The nanobody covered a surface of loops, strands and helices on the HicB-like antitoxin domain-containing protein from Bacillota, a patch that offered backbone groups for hydrogen bonding alongside hydrophobic and acidic side chains.

Target sequence: MKIGYYAIFDYNEYDEKEEAYGISISFPDIPECISCARSEEEGLLMAQEALKLNTLTMQVYELPKMTPLKDINLKDNEKAFFISYNTEDIDLSEFTFYDDEGNVIFLQRK

Starting nanobody: EVQLVESGGGLVQAGGSLRLSCVASGITVEDSQLAWYRQPPGNERDWVATIFRRVTNYADSVKGRFTVSRDNAKNTLYLQMNSLEPEDTATYYCWDARNNIWGQGTLVTVSS

Here is the predicted structure of the unmutated complex.
């Protein structure tokens, strides 16, 4: 299944001559999902990882509706990027899921 | 092994303040995407706040009242809760996104 949402890259504090995490990344449809980056290229990778981490445990009915690009109000120094992944590409061995009693209820890390 | 342990919960009157702590082991809070969630009695777990490096975000219901922070030397995540309301009554959990690990929770009760 493909999961995709627009991310907003905020360059307001970005200086390409510095190695600081000056690009702030957010997802309008998933406010808990944030990241940051030192460059746009790094940011595309970091945004995808943040999206995976924040949606991996969601049921399909929990996934918010995607806001189309035309409905996203970009400020000065902001860009929007469509960030997506396929759930079939996830390496679940890097994650362990627990129920309220501490029992493993999904895949275990190898 | 990754572990998260919350503390600092208790009973407080409306308008009061509490600071919750989440002590981490097996990860470094400085380099981790960490969040606070809360579960009101009889309800589902709700997102409260996320911190990753220099970036933070908050649920609308807590903006301006709650502040997430960390102490890298103590490997501890904090939630400063001000202007508490009875609706803030819940068990508060910290969460490590990469490992999908939850703490055991700490109960906050806000009386009117």
């Amino acid at each position: 299944m493909k999961i995709g949402y627009y991310a907003i890259f905020d360059y307001n504090e970005y200086d390409e001559k510095e190695e600081a995490y000056g690009i702030s990344i957010s997802f309008p449809d998933i406010p808990e999902c944030i990241s940051c980056a030192r460059s746009e290229e790094e940011g595309l990778l970091m945004a995808q990882e943040a999206l995976k981490l924040n949606t991996l445990t969601m049921q399909v009915y929990e996934l918010p509706k995607m806001t189309p690009l035309k409905d996203i109000n970009l400020k000065d120094n902001e860009k929007a990027f469509f960030i997506s992944y396929n759930t079939e590409d996830i390496d679940l061995s890097e994650f362990t899921f627990y129920d309220d009693e501490g029992n493993v209820i999904f895949l275990q890390r190898k | 092994e990754v572990q998260l342990v919350e503390s600092g919960g208790g009973l407080v009157q409306a308008g009061g303040s509490l600071r919750l702590s989440c002590v981490a082991s097996g990860i470094t809070v400085e380099d981790s995407q960490l969040a606070w969630y809360r579960q009101p009695p009889g309800n589902e777990r709700d997102w409260v706040a996320t911190i990753f490096r220099r970036v933070t975000n908050y649920a609308d219901s807590v903006k301006g009242r709650f502040t997430v922070s960390r102490d890298n030397a103590k490997n501890t995540l904090y939630l400063q809760m001000n202007s508490l309301e009875p609706e803030d009554t819940a068990t508060y959990y910290c969460w490590d996104a990469r490992n999908n690990i939850w703490g055991q929770g700490t109960l906050v009760t806000v009386s009117s």

All structures and binding effects were computed, and none was measured. Residues are numbered sequentially along each chain, without an antibody scheme, and every change was made in the binder.

## Variant 1

T50V replaced a CDR2 threonine that hydrogen-bonded to the backbone of target E32 and rested on I34. The predicted effect was negative. Valine touched both residues but had no hydroxyl, so the missing hydrogen bond was the likely cost.

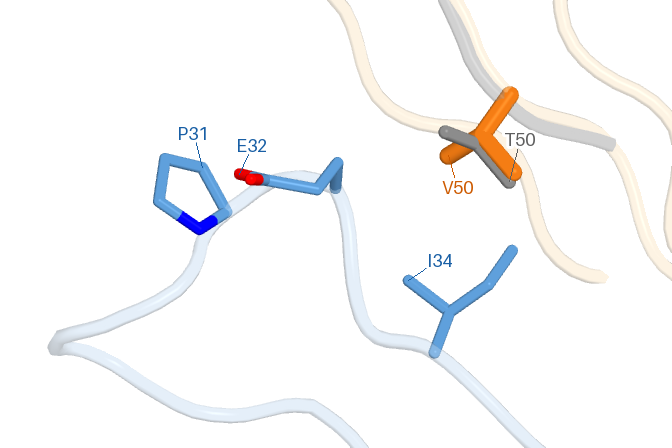
T50V near target P31, E32 and I34, with the old side chain gray, the new one orange and target residues blue. Only one of the repeated predictions is pictured each time, with dashes for its possible hydrogen bonds; the discussion ignores those that don't recur across predictions.

## Variant 2

A97S added a hydroxyl to a CDR3 alanine lying against target L53. Predicted binding was essentially unchanged, and the starting design was kept. Serine made the same contact and gained no polar partner.

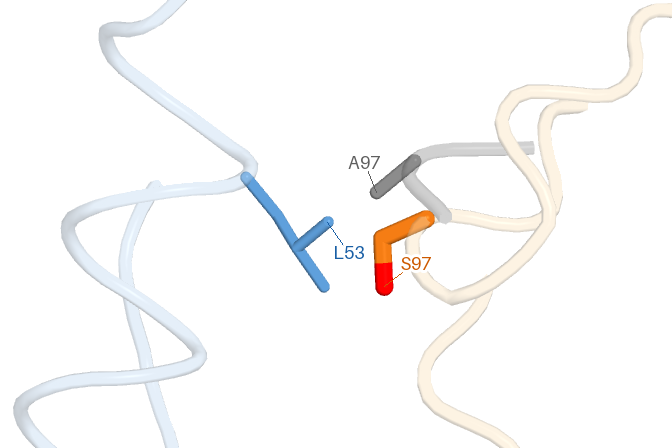
A97S beside target L53.

## Variant 3

F52L removed a CDR2 ring that contacted target I34, S35 and M46. It was predicted to weaken binding. Leucine kept I34 and S35 but traded M46 for C36, perhaps a poorer fit.

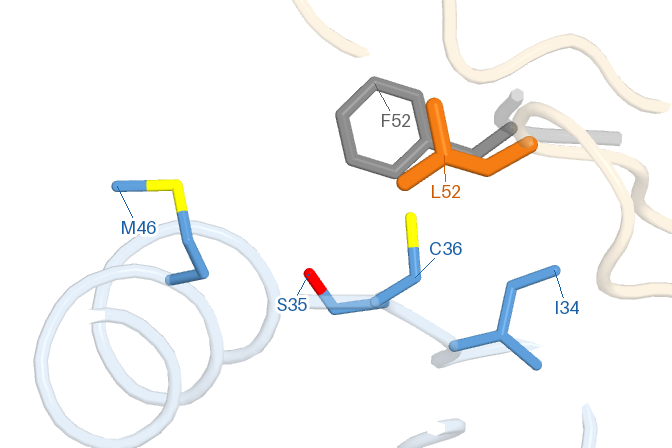
F52L among target I34, S35, C36 and M46.

## Variant 4

F52N+R98E changed the same ring and a CDR3 arginine salt-bridged to target E49. The predicted loss was large. The binder adopted a different pose, with N52 touching target L53 and hydrogen-bonding to N54, while binder E98 only grazed target I34. Lost hydrophobic contact and reversed charge could both have contributed.

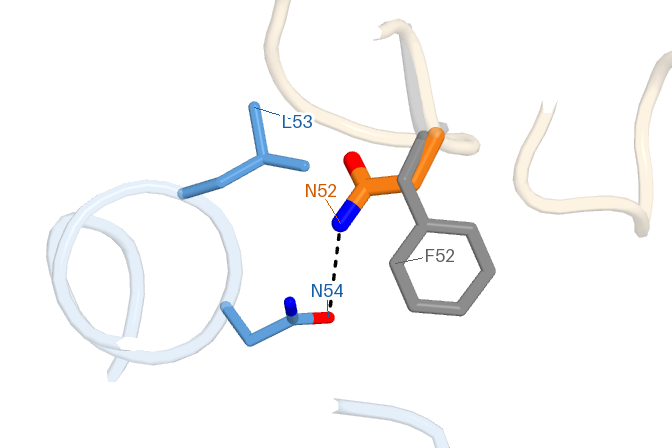
F52N near target L53 and N54, with the old binder overlaid on the new pose.

## Variant 5

R54H+A97P changed the alanine beside target L53 and a CDR2 arginine that salt-bridged to target E13, leaned on Y21 and hydrogen-bonded to its backbone. A predicted gain made this the best design so far. Histidine lost the salt bridge but kept both Y21 interactions, adding contact with target C36 and a hydrogen bond to S24. Proline only brushed L53. The compact ring may have fitted better, though neither change was tested alone.

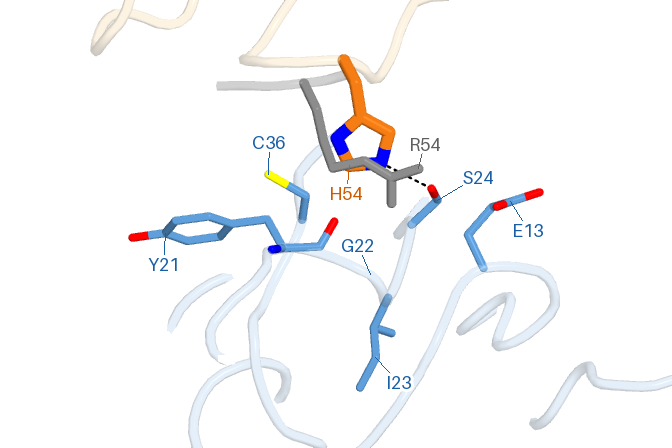
R54H near target E13, Y21, S24 and C36.

## Variant 6

T50N+P97S replaced the threonine bonded to target E32 and the proline near L53. The pair was predicted to destabilize the complex greatly. No reliable pose emerged, leaving the cause uncertain.

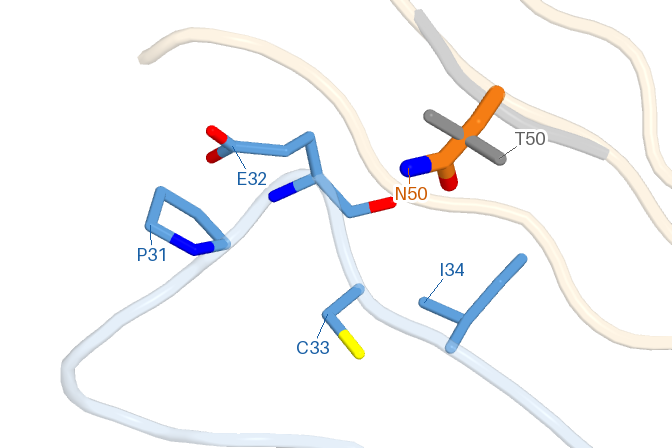
T50N near target E32 and I34, overlaid on the earlier pose.

## Variant 7

F52L+H54Y changed the phenylalanine against target I34, S35, C36 and M46 and the histidine engaging Y21, S24 and C36. A large predicted loss followed. Leucine retained only I34 and S35, and tyrosine found no lasting contact, possibly being too bulky for the histidine's site.

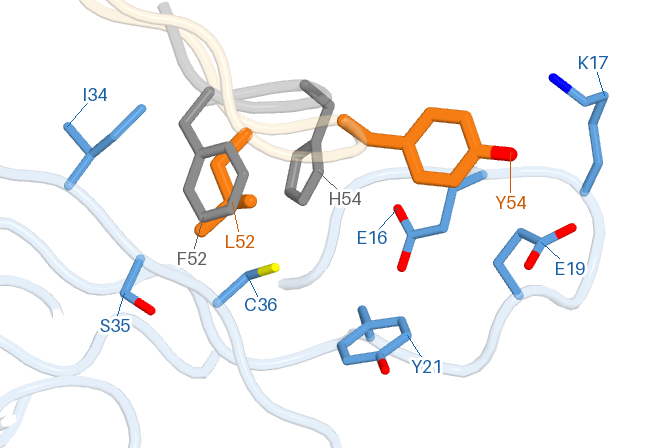
F52L+H54Y near target Y21, I34, S35 and C36.

## Variant 8

F52V shortened the same phenylalanine, which reached target M46. It was predicted to strengthen binding and was carried forward. Valine touched only target I34 and S35. Binder R53 gained a hydrogen bond to target Y21 and binder N57 reached target I34, while binder Q33 and H54 lost their bonds to target I34 and S24, respectively. Since leucine had made similar contacts, these did not explain the gain; valine's compact, branched shape may have let the loop settle differently.

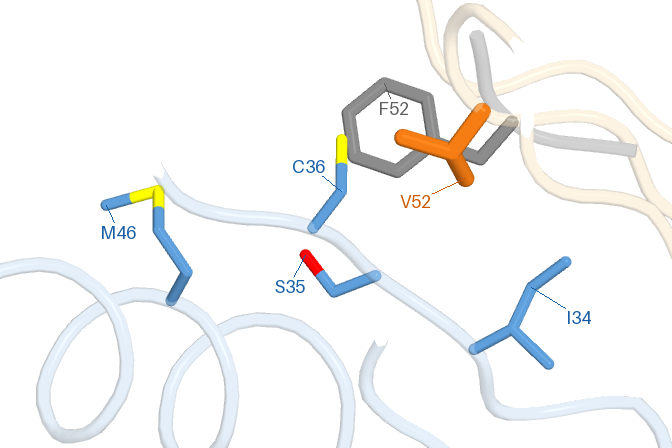
F52V among target I34, S35, C36 and M46.

## Variant 9

V52F+P97A reverted the valine on target I34 and S35 and the proline near L53. The predicted effect was negative. Phenylalanine regained target C36 and M46 and alanine met L53, but binder N57 left target I34. Reaching M46 therefore seemed no guarantee of a better fit.

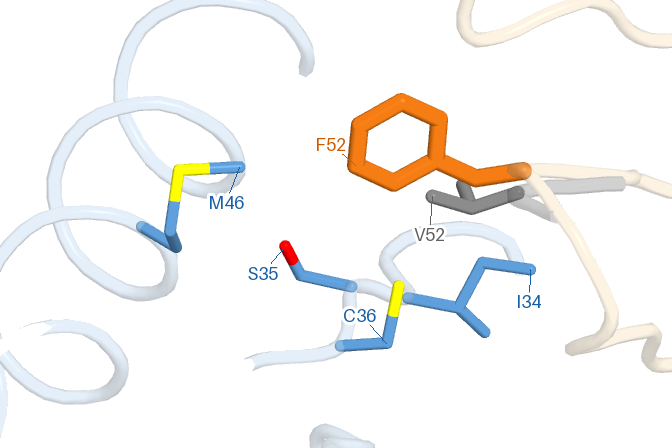
V52F among target I34, S35, C36 and M46.

## Variant 10

I51V+V55Q altered two CDR2 residues, an isoleucine grazing target I34 and a valine against S24 and I34. The result was a predicted loss. Both positions kept their contacts and glutamine added a hydrogen bond to the backbone of target I25, while binder N100 lost packing against target T96. Burying the amide may have cost more than its bond returned.

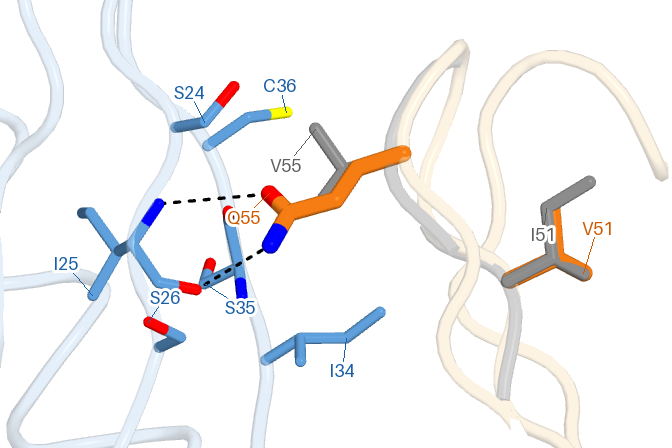
I51V+V55Q near target S24, I25 and I34.

## Variant 11

W95F+P97A changed a CDR3 tryptophan lightly touching target L53 and N54, plus the proline near L53. The predicted effect was neutral, and the pair was not kept. Phenylalanine made no persistent contact, alanine skimmed target L53 and F97, and binder N100 let go of target T96, apparently a dispensable contact.

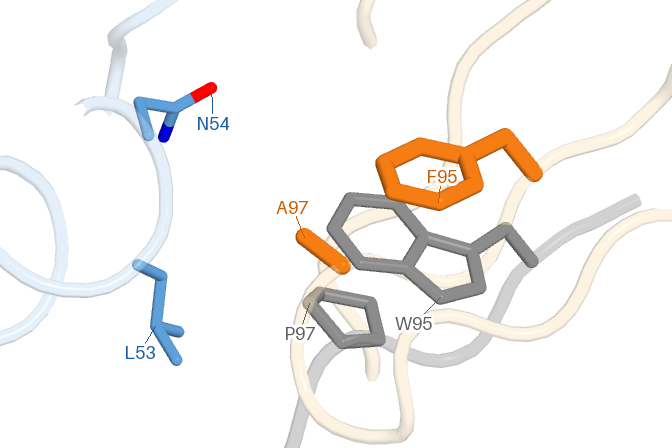
W95F+P97A beside target L53 and N54.

## Variant 12

T50F+T56I replaced two CDR2 threonines, the first bonded to target E32 and the second just reaching I34. Binding was predicted to weaken sharply, and the binder could not be placed reliably. A bulky ring lacking the hydroxyl at position 50 was a plausible but unisolated cause.

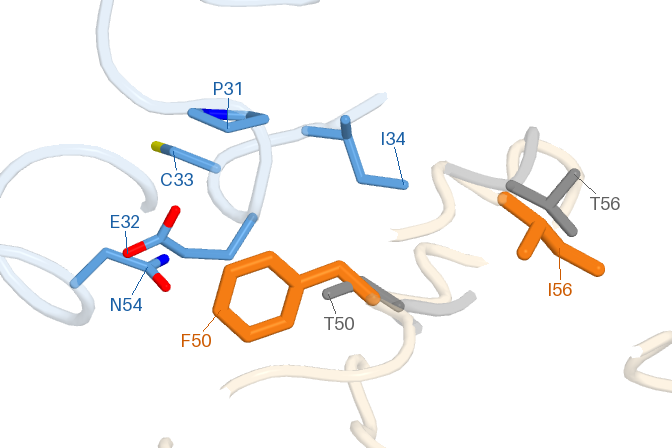
T50F+T56I near target E32, I34 and N54, overlaid on the earlier pose.

## Variant 13

Q33S+P97A changed a CDR1 glutamine that by now only grazed target I34 and A50, along with the proline near L53. The predicted effect was strongly negative. The pose shifted, putting serine on target I34, S35 and C36 and alanine on I34. Binder D31 reached target A20 and Y21, but binder T50 and R53 lost their hydrogen bonds, probably a poor exchange.

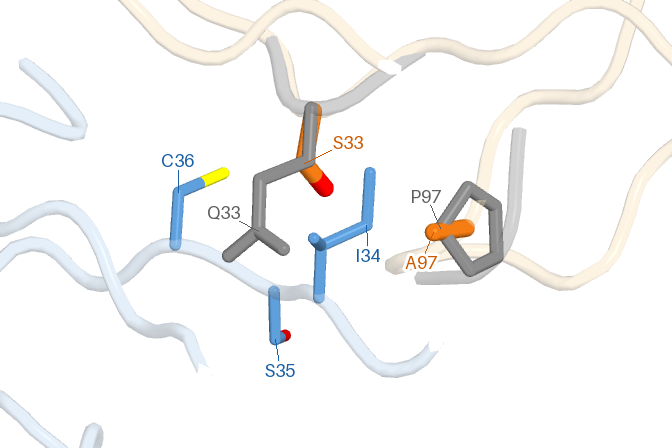
Q33S+P97A near target I34, S35 and C36, with the old binder overlaid on the new pose.

## Variant 14

R53F+N57L replaced a CDR2 arginine that hydrogen-bonded to target Y21 and touched C36, and an asparagine that bonded to the backbone of target P31 and touched I34. The predicted loss was large, with no dependable pose. Neither new side chain could form those bonds, which may explain it.

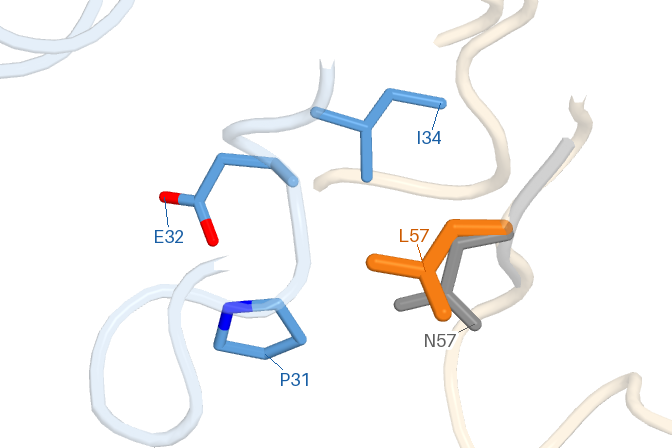
N57L near target P31, E32 and I34, overlaid on the earlier pose.

## Variant 15

V55L+R98P changed the valine on target S24 and I34 and the arginine paired with E49. This was predicted to destabilize the complex. Leucine kept only S24, proline lay on target L53, and binder H54 lost its bond to target Y21. The missing salt bridge probably contributed.

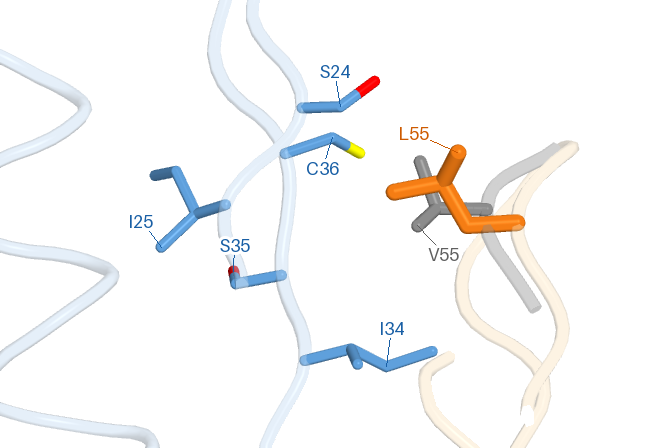
V55L near target S24 and I34.

## Variant 16

Q33Y+P97A replaced the glutamine loosely touching target I34 and A50 and the proline near L53. The pair was predicted to stabilize the complex and became the best design so far. Tyrosine lay against target I34, A50 and L53 and hydrogen-bonded to N54 and the I34 backbone, while alanine settled on L53. A ring offering both packing and polar bonding likely suited this mixed surface, although its share could not be separated from alanine's.

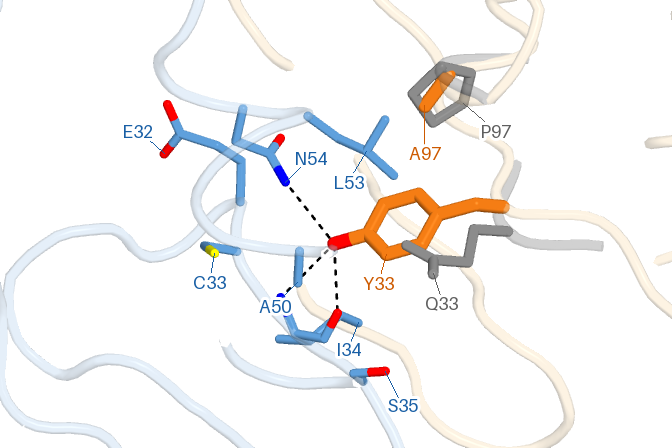
Q33Y+P97A among target I34, A50, L53 and N54.

## Variant 17

Y33D removed that tyrosine from its place among target I34, A50, L53 and N54. The predicted loss was severe, and no trustworthy pose remained. A short, charged side chain was probably ill suited to the hydrophobic neighbors.

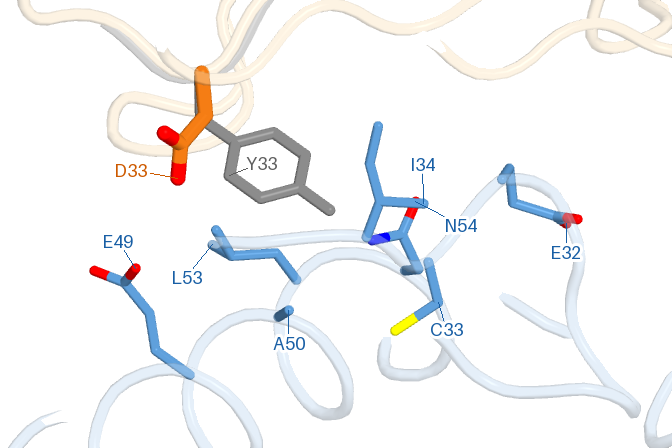
Y33D near target I34, A50, L53 and N54, overlaid on the earlier pose.

## Variant 18

R98P, now alone, replaced the arginine lying against target E49 and salt-bridged to it. It was predicted to weaken binding. Proline only skimmed target L53, E94 and F95, suggesting that the charge pair mattered, though a stiffer loop could also have hurt.

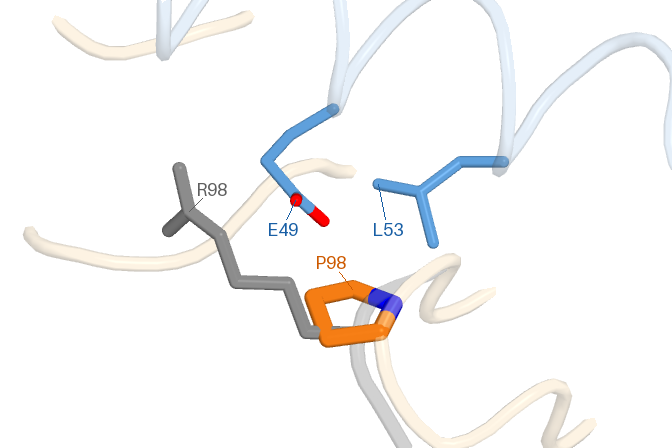
R98P beside target E49 and L53.

## Variant 19

W95G removed the tryptophan side chain that lightly touched target L53 and N54. The predicted effect was strongly negative. Glycine made no stable contact, and binder Y33 lost its packing against target I34 and A50. Tryptophan may have supported that tyrosine or held CDR3 in shape.

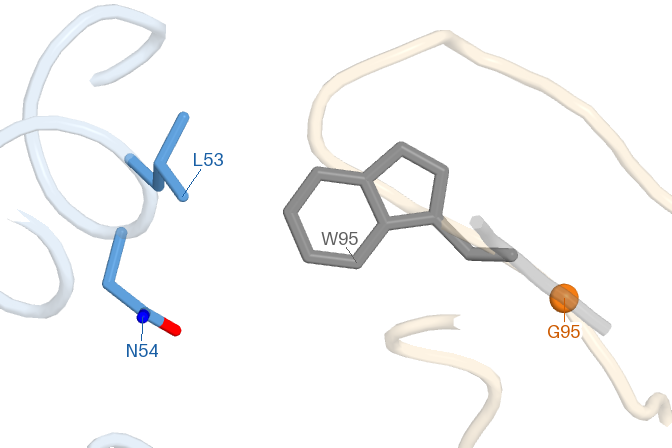
W95G beside target L53 and N54.

## What the predictions favored

The best design overall was variant 16, which carried Q33Y+F52V+R54H and showed a large predicted gain over the start, with a confidently modelled interface.

Final nanobody: EVQLVESGGGLVQAGGSLRLSCVASGITVEDSYLAWYRQPPGNERDWVATIVRHVTNYADSVKGRFTVSRDNAKNTLYLQMNSLEPEDTATYYCWDARNNIWGQGTLVTVSS

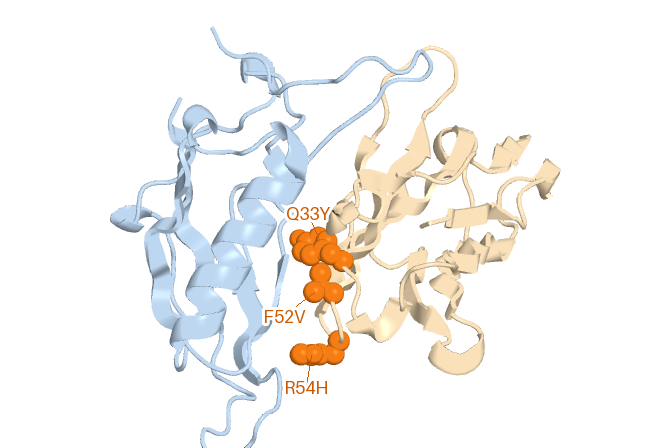
The final complex, with the target pale blue, the binder pale orange and side chains differing from the start as orange spheres.

The predictions favored a binder that packed around target I34 and hydrogen-bonded to the nearby backbone. In CDR2, that meant threonine at 50 for target E32, asparagine at 57 for target P31, compact valines at 52 and 55, and arginine at 53 and histidine at 54 against target Y21 and C36. Framework W47, never varied, covered target P31 and E32. Toward the helix, the favored residues were tyrosine at 33, an aromatic at 95, a small residue at 97 beside target L53, and arginine at 98 opposite target E49. Several of these preferences rested only on paired changes.

The changes to avoid, by the same predictions, were replacing the threonine at 50, putting leucine at 52, shortening 33 to a small polar or acidic residue, stripping 95 to glycine, removing the positive charge at 98, and making 53 and 57 hydrophobic together.